# Mutating a nanobody against a DUF2958 domain-containing protein

Target, a DUF2958 domain-containing protein from Spirochaetota: MILLPLEIEEQIPLLYSTENYKPENVSVIIKYFYPCGSATWYVTEYSPADKLFFGFAELLRGEGELGYFSLAELSNFKDKYGIGIERDVNFSGCLLQVILNGKRP

Starting nanobody (numbered sequentially, not by an antibody scheme): QVQLVESGGGLVQPGGSLRLSCVASGFTSSYYTMNWFRQAPGKEREFVAGVRLGYSLEYYADSVKGRFTVSRDDAKNTVYLQMNSLKPEDTGVYYCKRSIYLSSEDLWGQGTQVTVSS

A model of the two together, with the target as the first chain:
Amino acid sequence: MILLPLEIEEQIPLLYSTENYKPENVSVIIKYFYPCGSATWYVTEYSPADKLFFGFAELLRGEGELGYFSLAELSNFKDKYGIGIERDVNFSGCLLQVILNGKRP
Amino acid sequence: QVQLVESGGGLVQPGGSLRLSCVASGFTSSYYTMNWFRQAPGKEREFVAGVRLGYSLEYYADSVKGRFTVSRDDAKNTVYLQMNSLKPEDTGVYYCKRSIYLSSEDLWGQGTQVTVSS
């Protein structure tokens, strides 16, 4: 599947551009997930030049953290069955604060 | 690989204050964050606060907002967590972790114990 369609890419704030928002007003634009496990990535910012996201990633349960992750590392992951990372097409967005408080919509 | 060292925990009465320190060294990227976590016995580790180094962008879980403040001293490569108005529910082991790329293999430290009780 296409992880970053152009119309979605155009909606994502540039890296560091959310500094003009109160933290409670930062929006999560994309949810990525590994369908065969619990790993999730919630995206708030993107750099087209660096192909780099900022957001909240939880690779192991209870170890979710704010950080940076690349489009390449998501796109290149394949498990031993050839299953990769997917974009949640049913994700309707949320505030970053919801994620920071422990919810995983 | 970087292991961060937490310190500053202790026993304190409800309503008291503590300041935790997290010493980081060995930058390998211009993109990274420092995250604070806590874990009470029998519970999952949870996010507490985060800061993006090089910028004044700070993030807090609602349970600590208004009571905890992150700050940093770039000259000492140290991030602080100032904890005020402490409650028994804040009891746990507190960890800091640097996040560069999530594919990086940073190790969890031993943490620092915070106990809030009368």

Every structure and outcome here is a computed prediction, plausible but never checked by measurement.

## 1. Ser30Asp + Tyr101His

The binder's Ser30, in CDR1, grazed target Tyr16, and Tyr101, in CDR3, lay against target Leu52 and Tyr68. If I had to sum up this pair's predicted effect in a word, it would be "worse".

Both replacements kept those contacts. Elsewhere, binder Trp108 lost its hydrogen bond to target Glu63, and binder Asp106 ended up near that same negative charge. Repulsion may have contributed, but neither mutation could be singled out. The starting design remained the incumbent.

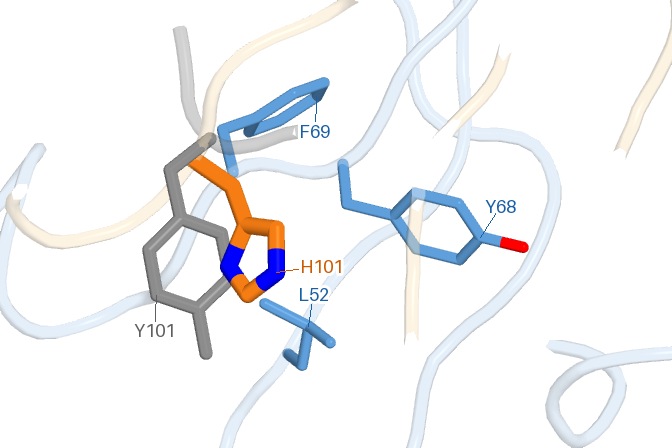
Tyr101His beside target Leu52, Tyr68 and Phe69, with the old side chain gray, the new one orange and the target's residues blue. Dashes in these pictures mark polar contacts in a single prediction; only those that persist from model to model count as bonds in the text.

## 2. Tyr31Asn + Ser99Thr

Binder Tyr31 contacted target Leu15, Tyr16, Leu52 and Tyr68 and hydrogen-bonded to Asp50. In CDR3, Ser99 touched target Glu65 and hydrogen-bonded to the backbone of Leu66. Swapping in this pair gave a far weaker predicted binder.

The mutant had no reliable placement on the target. Asparagine probably could not cover the ring's hydrophobic patch, and threonine's extra methyl may have crowded the backbone bond.

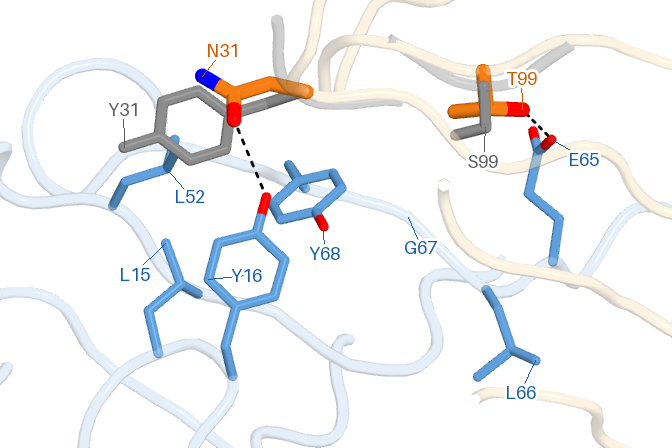
Tyr31Asn + Ser99Thr with target Leu15, Tyr16, Leu52 and Glu65 through Tyr68.

## 3. Ser30Tyr + Tyr31Met

Binder Ser30 only brushed target Tyr16, while Tyr31 linked the target's Leu52/Tyr68 patch to Asp50. The predicted binding outlook was negative.

Neither new residue held a steady contact, although binder Thr33 and Phe37 picked up target Leu66 and Glu63, respectively. Flexible methionine seemed a poor substitute for a flat ring with a hydroxyl, and a tyrosine one position earlier did not compensate.

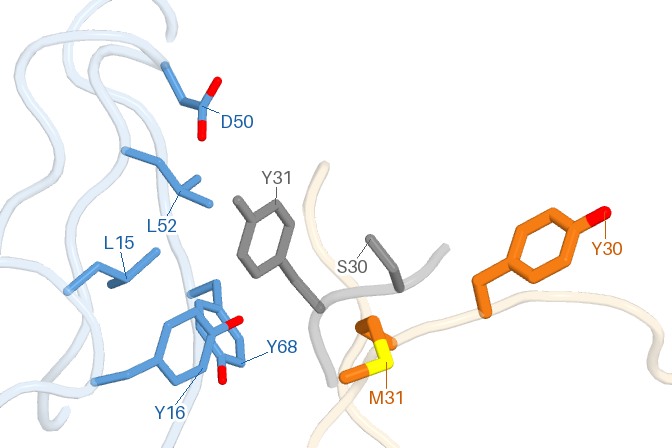
Ser30Tyr + Tyr31Met with target Leu15, Tyr16, Asp50, Leu52 and Tyr68.

## 4. Thr33Lys + Ile100Leu

In CDR1, Thr33 rested on target Phe54 and hydrogen-bonded to the backbone of Leu66. Binder Ile100 just reached target Tyr68. Predicted binding after these mutations was much weaker.

No convincing complex emerged. I suspect lysine, which is long and charged, fitted badly against this hydrophobic strand surface, though it was not tested alone.

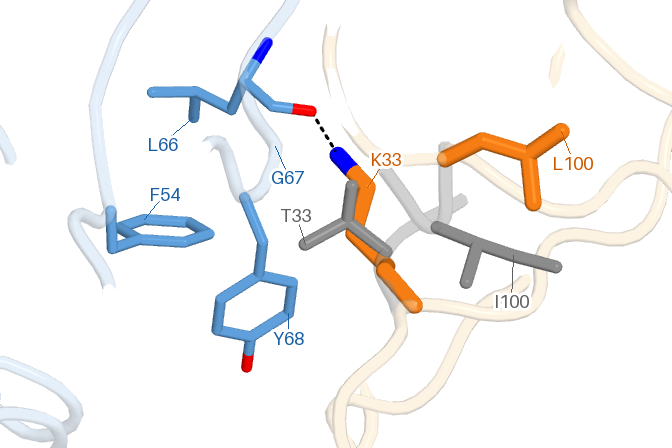
Thr33Lys + Ile100Leu with target Phe54, Leu66, Gly67 and Tyr68.

## 5. Arg52Trp + Tyr59Thr

In CDR2, Arg52 formed a salt bridge with target Glu45, hydrogen-bonded to Tyr68 and leaned on Tyr16 and Phe54. Binder Tyr59 covered target Phe54, Leu66, Leu96 and Leu100. In short, the prediction was "far worse".

The binding mode became uncertain. Tryptophan cannot make a salt bridge, and threonine is probably too short to span that hydrophobic patch, so either loss could have been responsible.

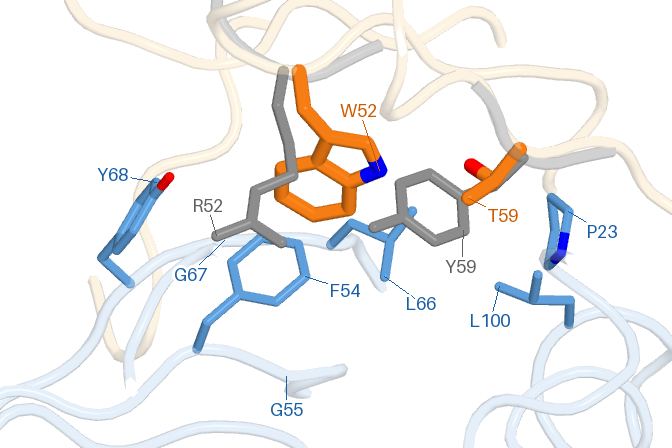
Arg52Trp + Tyr59Thr with target Pro23, Phe54, Leu66, Tyr68 and Leu100.

## 6. Leu57Ser + Leu102Gly

Leu57, in CDR2, sat against target Glu19, and Leu102, in CDR3, against target Trp41 and Leu59. With both swapped, the nanobody came out a stronger predicted binder and became the incumbent.

Ser57 still touched target Glu19 and added a hydrogen bond to its backbone, while Gly102 made no lasting contact. Binder Thr33 shifted from target Phe54 to Leu66 and Tyr68, and binder Ser99 and Trp108 lost their hydrogen bonds to the target. Serine plausibly suited its polar neighbor better than leucine had, and glycine may have relaxed CDR3, but the contacts did not fully explain the gain.

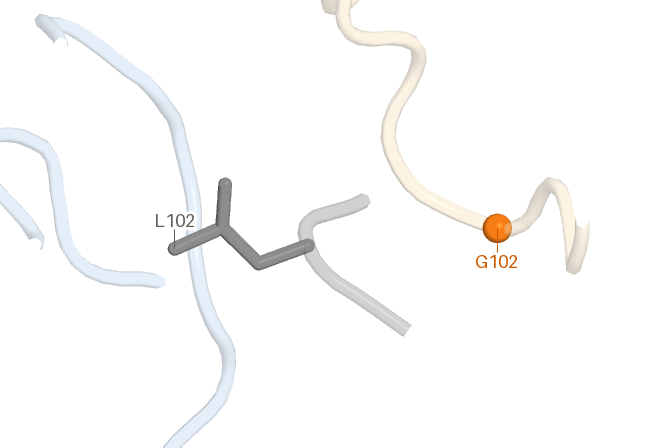
Leu102Gly, with no target residue near enough to be drawn.

## 7. Arg52Leu + Tyr55Phe

Binder Arg52 still paired with target Glu45 and Tyr68, and Tyr55, also in CDR2, lay on target Tyr16 and Glu19. The computed outlook for binding was strongly negative.

The mutant found no dependable position. Phenylalanine removed only a hydroxyl, whereas leucine removed a charge and all side-chain hydrogen bonding, making position 52 the likelier culprit.

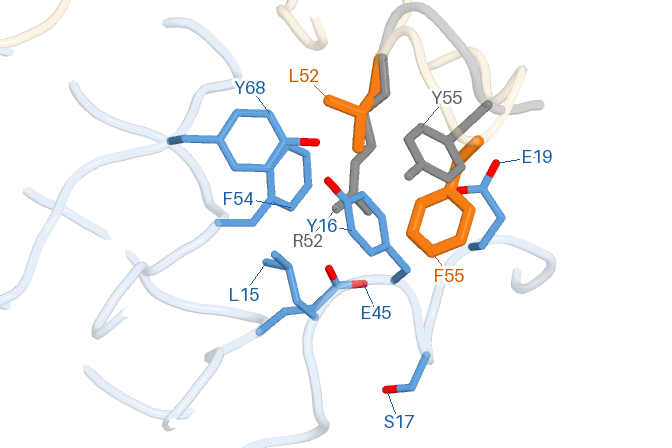
Arg52Leu + Tyr55Phe with target Tyr16, Glu19, Glu45, Phe54 and Tyr68.

## 8. Asn35Asp + Ser56Gly

Asn35, in CDR1, hydrogen-bonded to target Glu65 and the backbone of Leu66. Binder Ser56 skimmed target Glu19 and Asn20. Modelled binding afterwards was far weaker.

No trustworthy arrangement was found. Aspartate has asparagine's shape, but it lacks the amide donor and would put a negative charge beside target Glu65. Glycine may also have loosened CDR2.

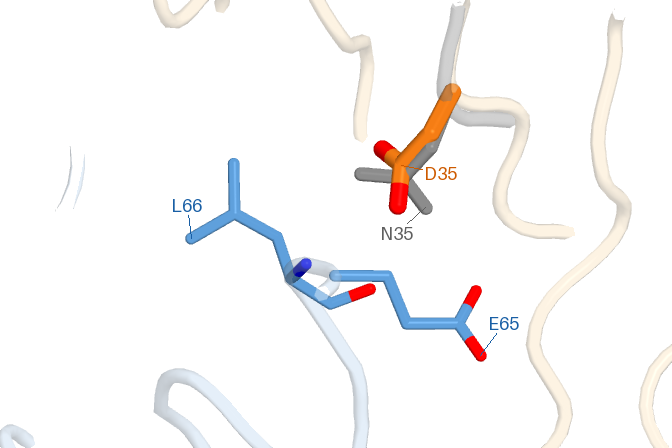
Asn35Asp with target Glu65 and Leu66.

## 9. Thr33Val + Tyr101His

Binder Thr33 touched target Leu66 and Tyr68 and hydrogen-bonded to the Leu66 backbone. Binder Tyr101 lay over target Leu52, Tyr68 and Ser70. In a word, the prediction was "better", and the incumbent took on both mutations.

Val33 gave up the hydrogen bond but fitted along target Leu66, Gly67 and Tyr68, and His101 kept the tyrosine's contacts. Binder Ser99 regained its bond to the target's Leu66 backbone, while binder Tyr31 let go of target Leu15.

Valine is nearly threonine's shape with a methyl in place of the hydroxyl, which probably suited this greasy surface. Tyr101His had also appeared in the losing first mutant, so I lean toward valine as the cause, though the backgrounds differed.

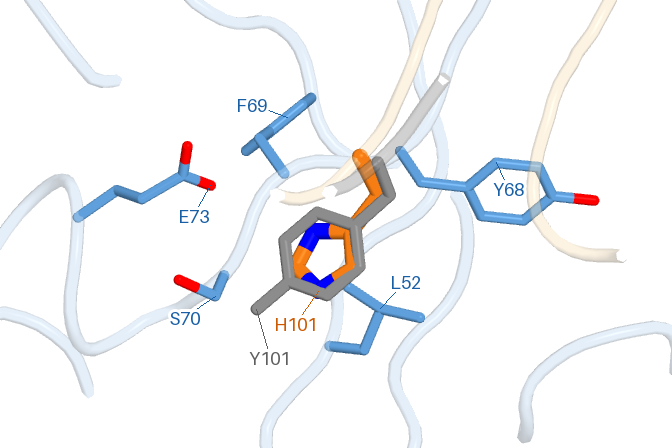
Tyr101His with target Leu52, Tyr68, Phe69, Ser70 and Glu73.

## 10. Arg52Asn + Ser57Pro

Binder Arg52 reached past target Tyr16 and Phe54 to Glu45, and Ser57 hydrogen-bonded to the backbone of target Glu19. Putting in this pair left a much weaker binder in the prediction.

The complex was no longer well defined. Asparagine is polar but short and uncharged, so it probably could not stand in for arginine. Proline removed a hydroxyl and may have distorted the loop.

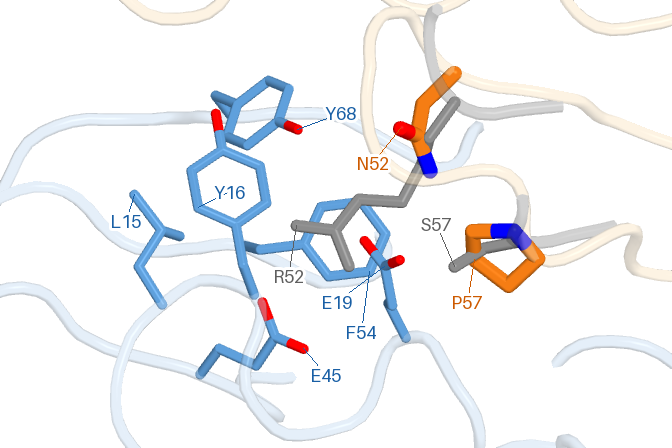
Arg52Asn + Ser57Pro with target Tyr16, Glu19, Glu45, Phe54 and Tyr68.

## 11. Asn35Arg + Tyr55Ser

Binder Asn35 nestled against target Glu65 and Leu66, bonding to the latter's backbone, and Tyr55 touched target Tyr16 and Glu19. The predicted outlook here was very poor.

The model could not seat this mutant with confidence. Arginine complements target Glu65 in charge, but was probably too long for a site so close to the backbone. Serine's share of the loss was unclear.

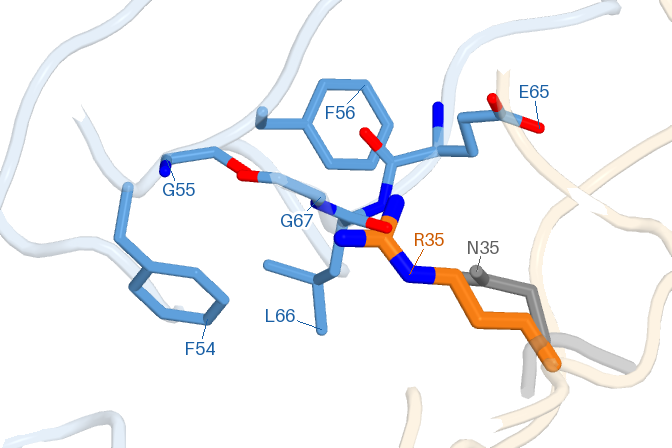
Asn35Arg with target Phe54 through Phe56 and Glu65 through Gly67.

## 12. Tyr31Trp + Tyr59Asp

Binder Tyr31 contacted target Tyr16, Leu52 and Tyr68 and bonded to Asp50. Binder Tyr59 lay among target Pro23, Phe54, Leu66, Leu96 and Leu100. Expected binding after the change was far weaker.

No credible docking remained. Burying aspartate among hydrophobic side chains would be costly, and tryptophan added bulk while removing the hydroxyl at position 31.

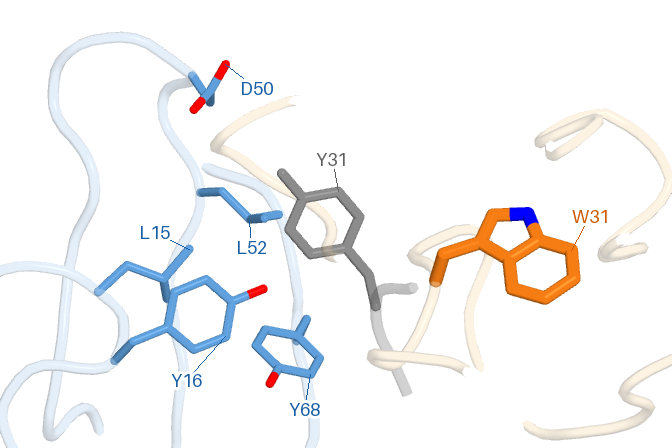
Tyr31Trp with target Leu15, Tyr16, Asp50, Leu52 and Tyr68.

## 13. Tyr32Arg + Asn35Arg

Tyr32, in CDR1, made only glancing contact with target Tyr68, while binder Asn35 held the backbone of target Leu66. My summary of the prediction would be "much worse".

The placement was again unreliable. Asn35Arg had now fared badly with two different partners, which strengthened the case for crowding at position 35 without proving it.

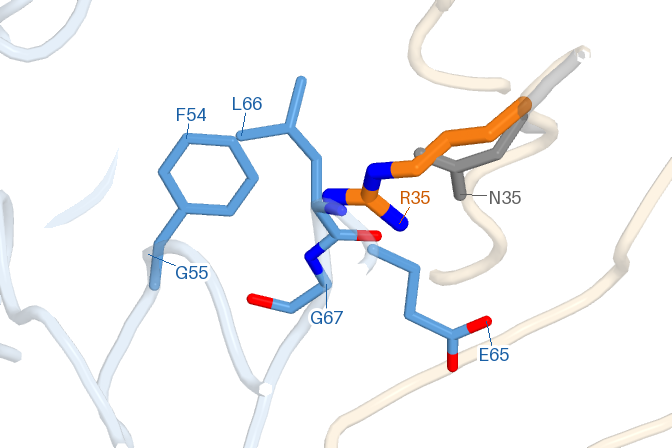
Asn35Arg with target Phe54, Gly55, Glu65, Leu66 and Gly67.

## 14. Arg52His + Tyr59Trp

Binder Arg52 supplied the salt bridge to target Glu45, and Tyr59 filled the patch around target Phe54, Leu66 and Leu100. Swapping them out produced a far weaker modelled binder.

It settled into no clear orientation. Histidine is shorter than arginine and mostly neutral, so it probably lost the salt bridge. Tryptophan stayed aromatic but may have been too wide.

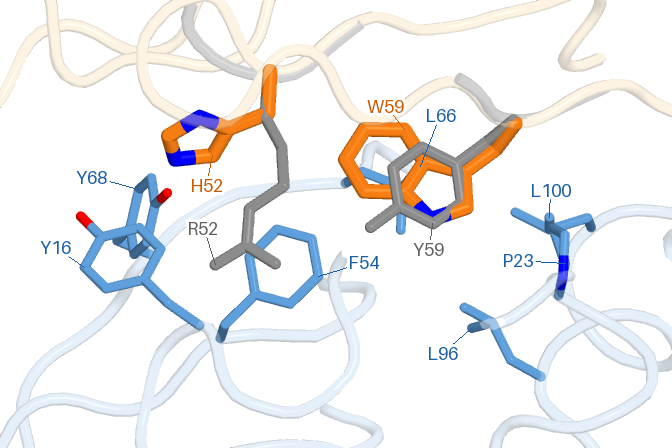
Arg52His + Tyr59Trp with target Tyr16, Pro23, Phe54, Leu66, Tyr68, Leu96 and Leu100.

## 15. Val33Ile + His101Arg

Binder Val33 ran along target Leu66, Gly67 and Tyr68, and His101 rested on target Leu52, Tyr68 and Ser70. The binding outlook, as computed, was sharply negative.

No firm picture of the complex emerged. Even one extra carbon may have overfilled position 33, or flexible, charged arginine may have been a poor replacement for a ring at 101.

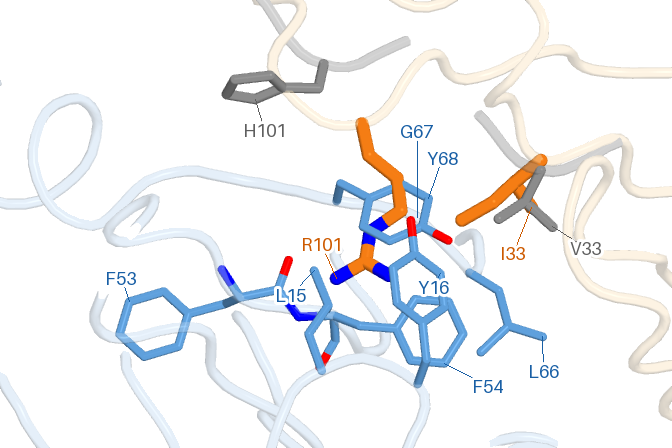
Val33Ile + His101Arg with target Leu15, Tyr16, Phe54, Leu66, Gly67 and Tyr68.

## 16. Asn35Trp + Tyr59Ile

Binder Asn35 and Tyr59 both touched target Leu66, the first bonding to its backbone and the second also covering Phe54, Leu96 and Leu100. Predicted binding after these mutations was much weaker.

The mutant could not be positioned reliably. Tryptophan was probably too bulky for position 35, and isoleucine, although hydrophobic, lacks tyrosine's reach and flat face.

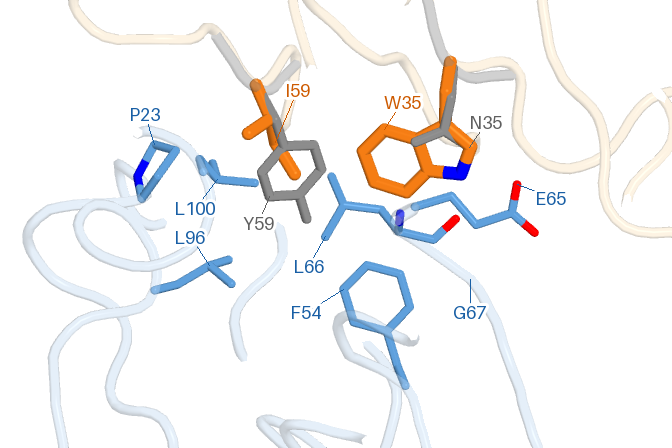
Asn35Trp + Tyr59Ile with target Pro23, Phe54, Glu65, Leu66, Leu96 and Leu100.

## 17. Gly54Lys + Tyr55Thr

Gly54, in CDR2, had no consistent contact with the target, and its neighbor Tyr55 lay on target Tyr16 and Glu19. The one-word prediction was "better", and this mutant became the incumbent.

Lys54 reached target Tyr16, while Thr55 kept both of the tyrosine's contacts and added a hydrogen bond to target Glu19. Binder His101 slipped off target Ser70. The new contacts and a positive charge near an acidic surface could each have helped. Position 55 evidently did not need a ring, which cast further suspicion on Asn35Arg in mutant 11.

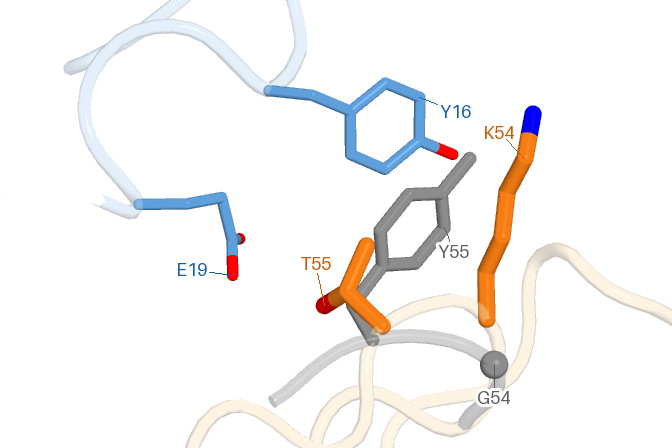
Gly54Lys + Tyr55Thr with target Tyr16 and Glu19.

## The best design and what this target wants

Mutant 17 was the best overall, with a confidently modelled interface and far better predicted binding than the start. It carried Thr33Val + Gly54Lys + Tyr55Thr + Leu57Ser + Tyr101His + Leu102Gly.

Final sequence: QVQLVESGGGLVQPGGSLRLSCVASGFTSSYYVMNWFRQAPGKEREFVAGVRLKTSSEYYADSVKGRFTVSRDDAKNTVYLQMNSLKPEDTGVYYCKRSIHGSSEDLWGQGTQVTVSS

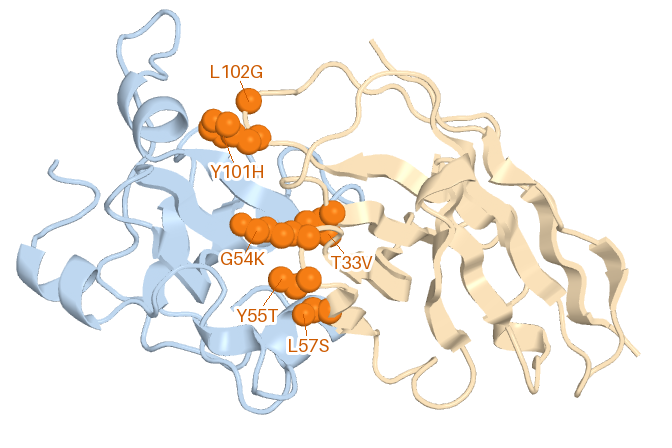
The whole final complex, with the target pale blue, the binder pale orange and the side chains that differ from the start as orange spheres.

The predictions favored keeping four binder residues: Tyr31 on target Leu52 and Tyr68, Asn35 at the target's Leu66 backbone, Arg52 paired with target Glu45, and Tyr59 in the patch around target Phe54, Leu96 and Leu100. Every mutant that replaced one of them lost, although each carried a second mutation.

Other binder residues supported these. Phe47 covered target Phe56, Leu66 and Leu100, Asp62 and Lys65 hydrogen-bonded to target Gln97, Lys97 paired with target Glu65, and Ser99 bonded to the target's Leu66 backbone. Of these, only Ser99 was ever varied.

The modelled gains came with compact valine at binder position 33, lysine at 54 beside target Tyr16, and small hydroxyl side chains at 55 and 57 bonding to target Glu19. A ring at 101 seemed suitable, and the leucine at 102 was dispensable. The predictions argued against extra bulk at 33 or 35, acidic residues at 35 or 59, and any loss of arginine's reach and charge at 52.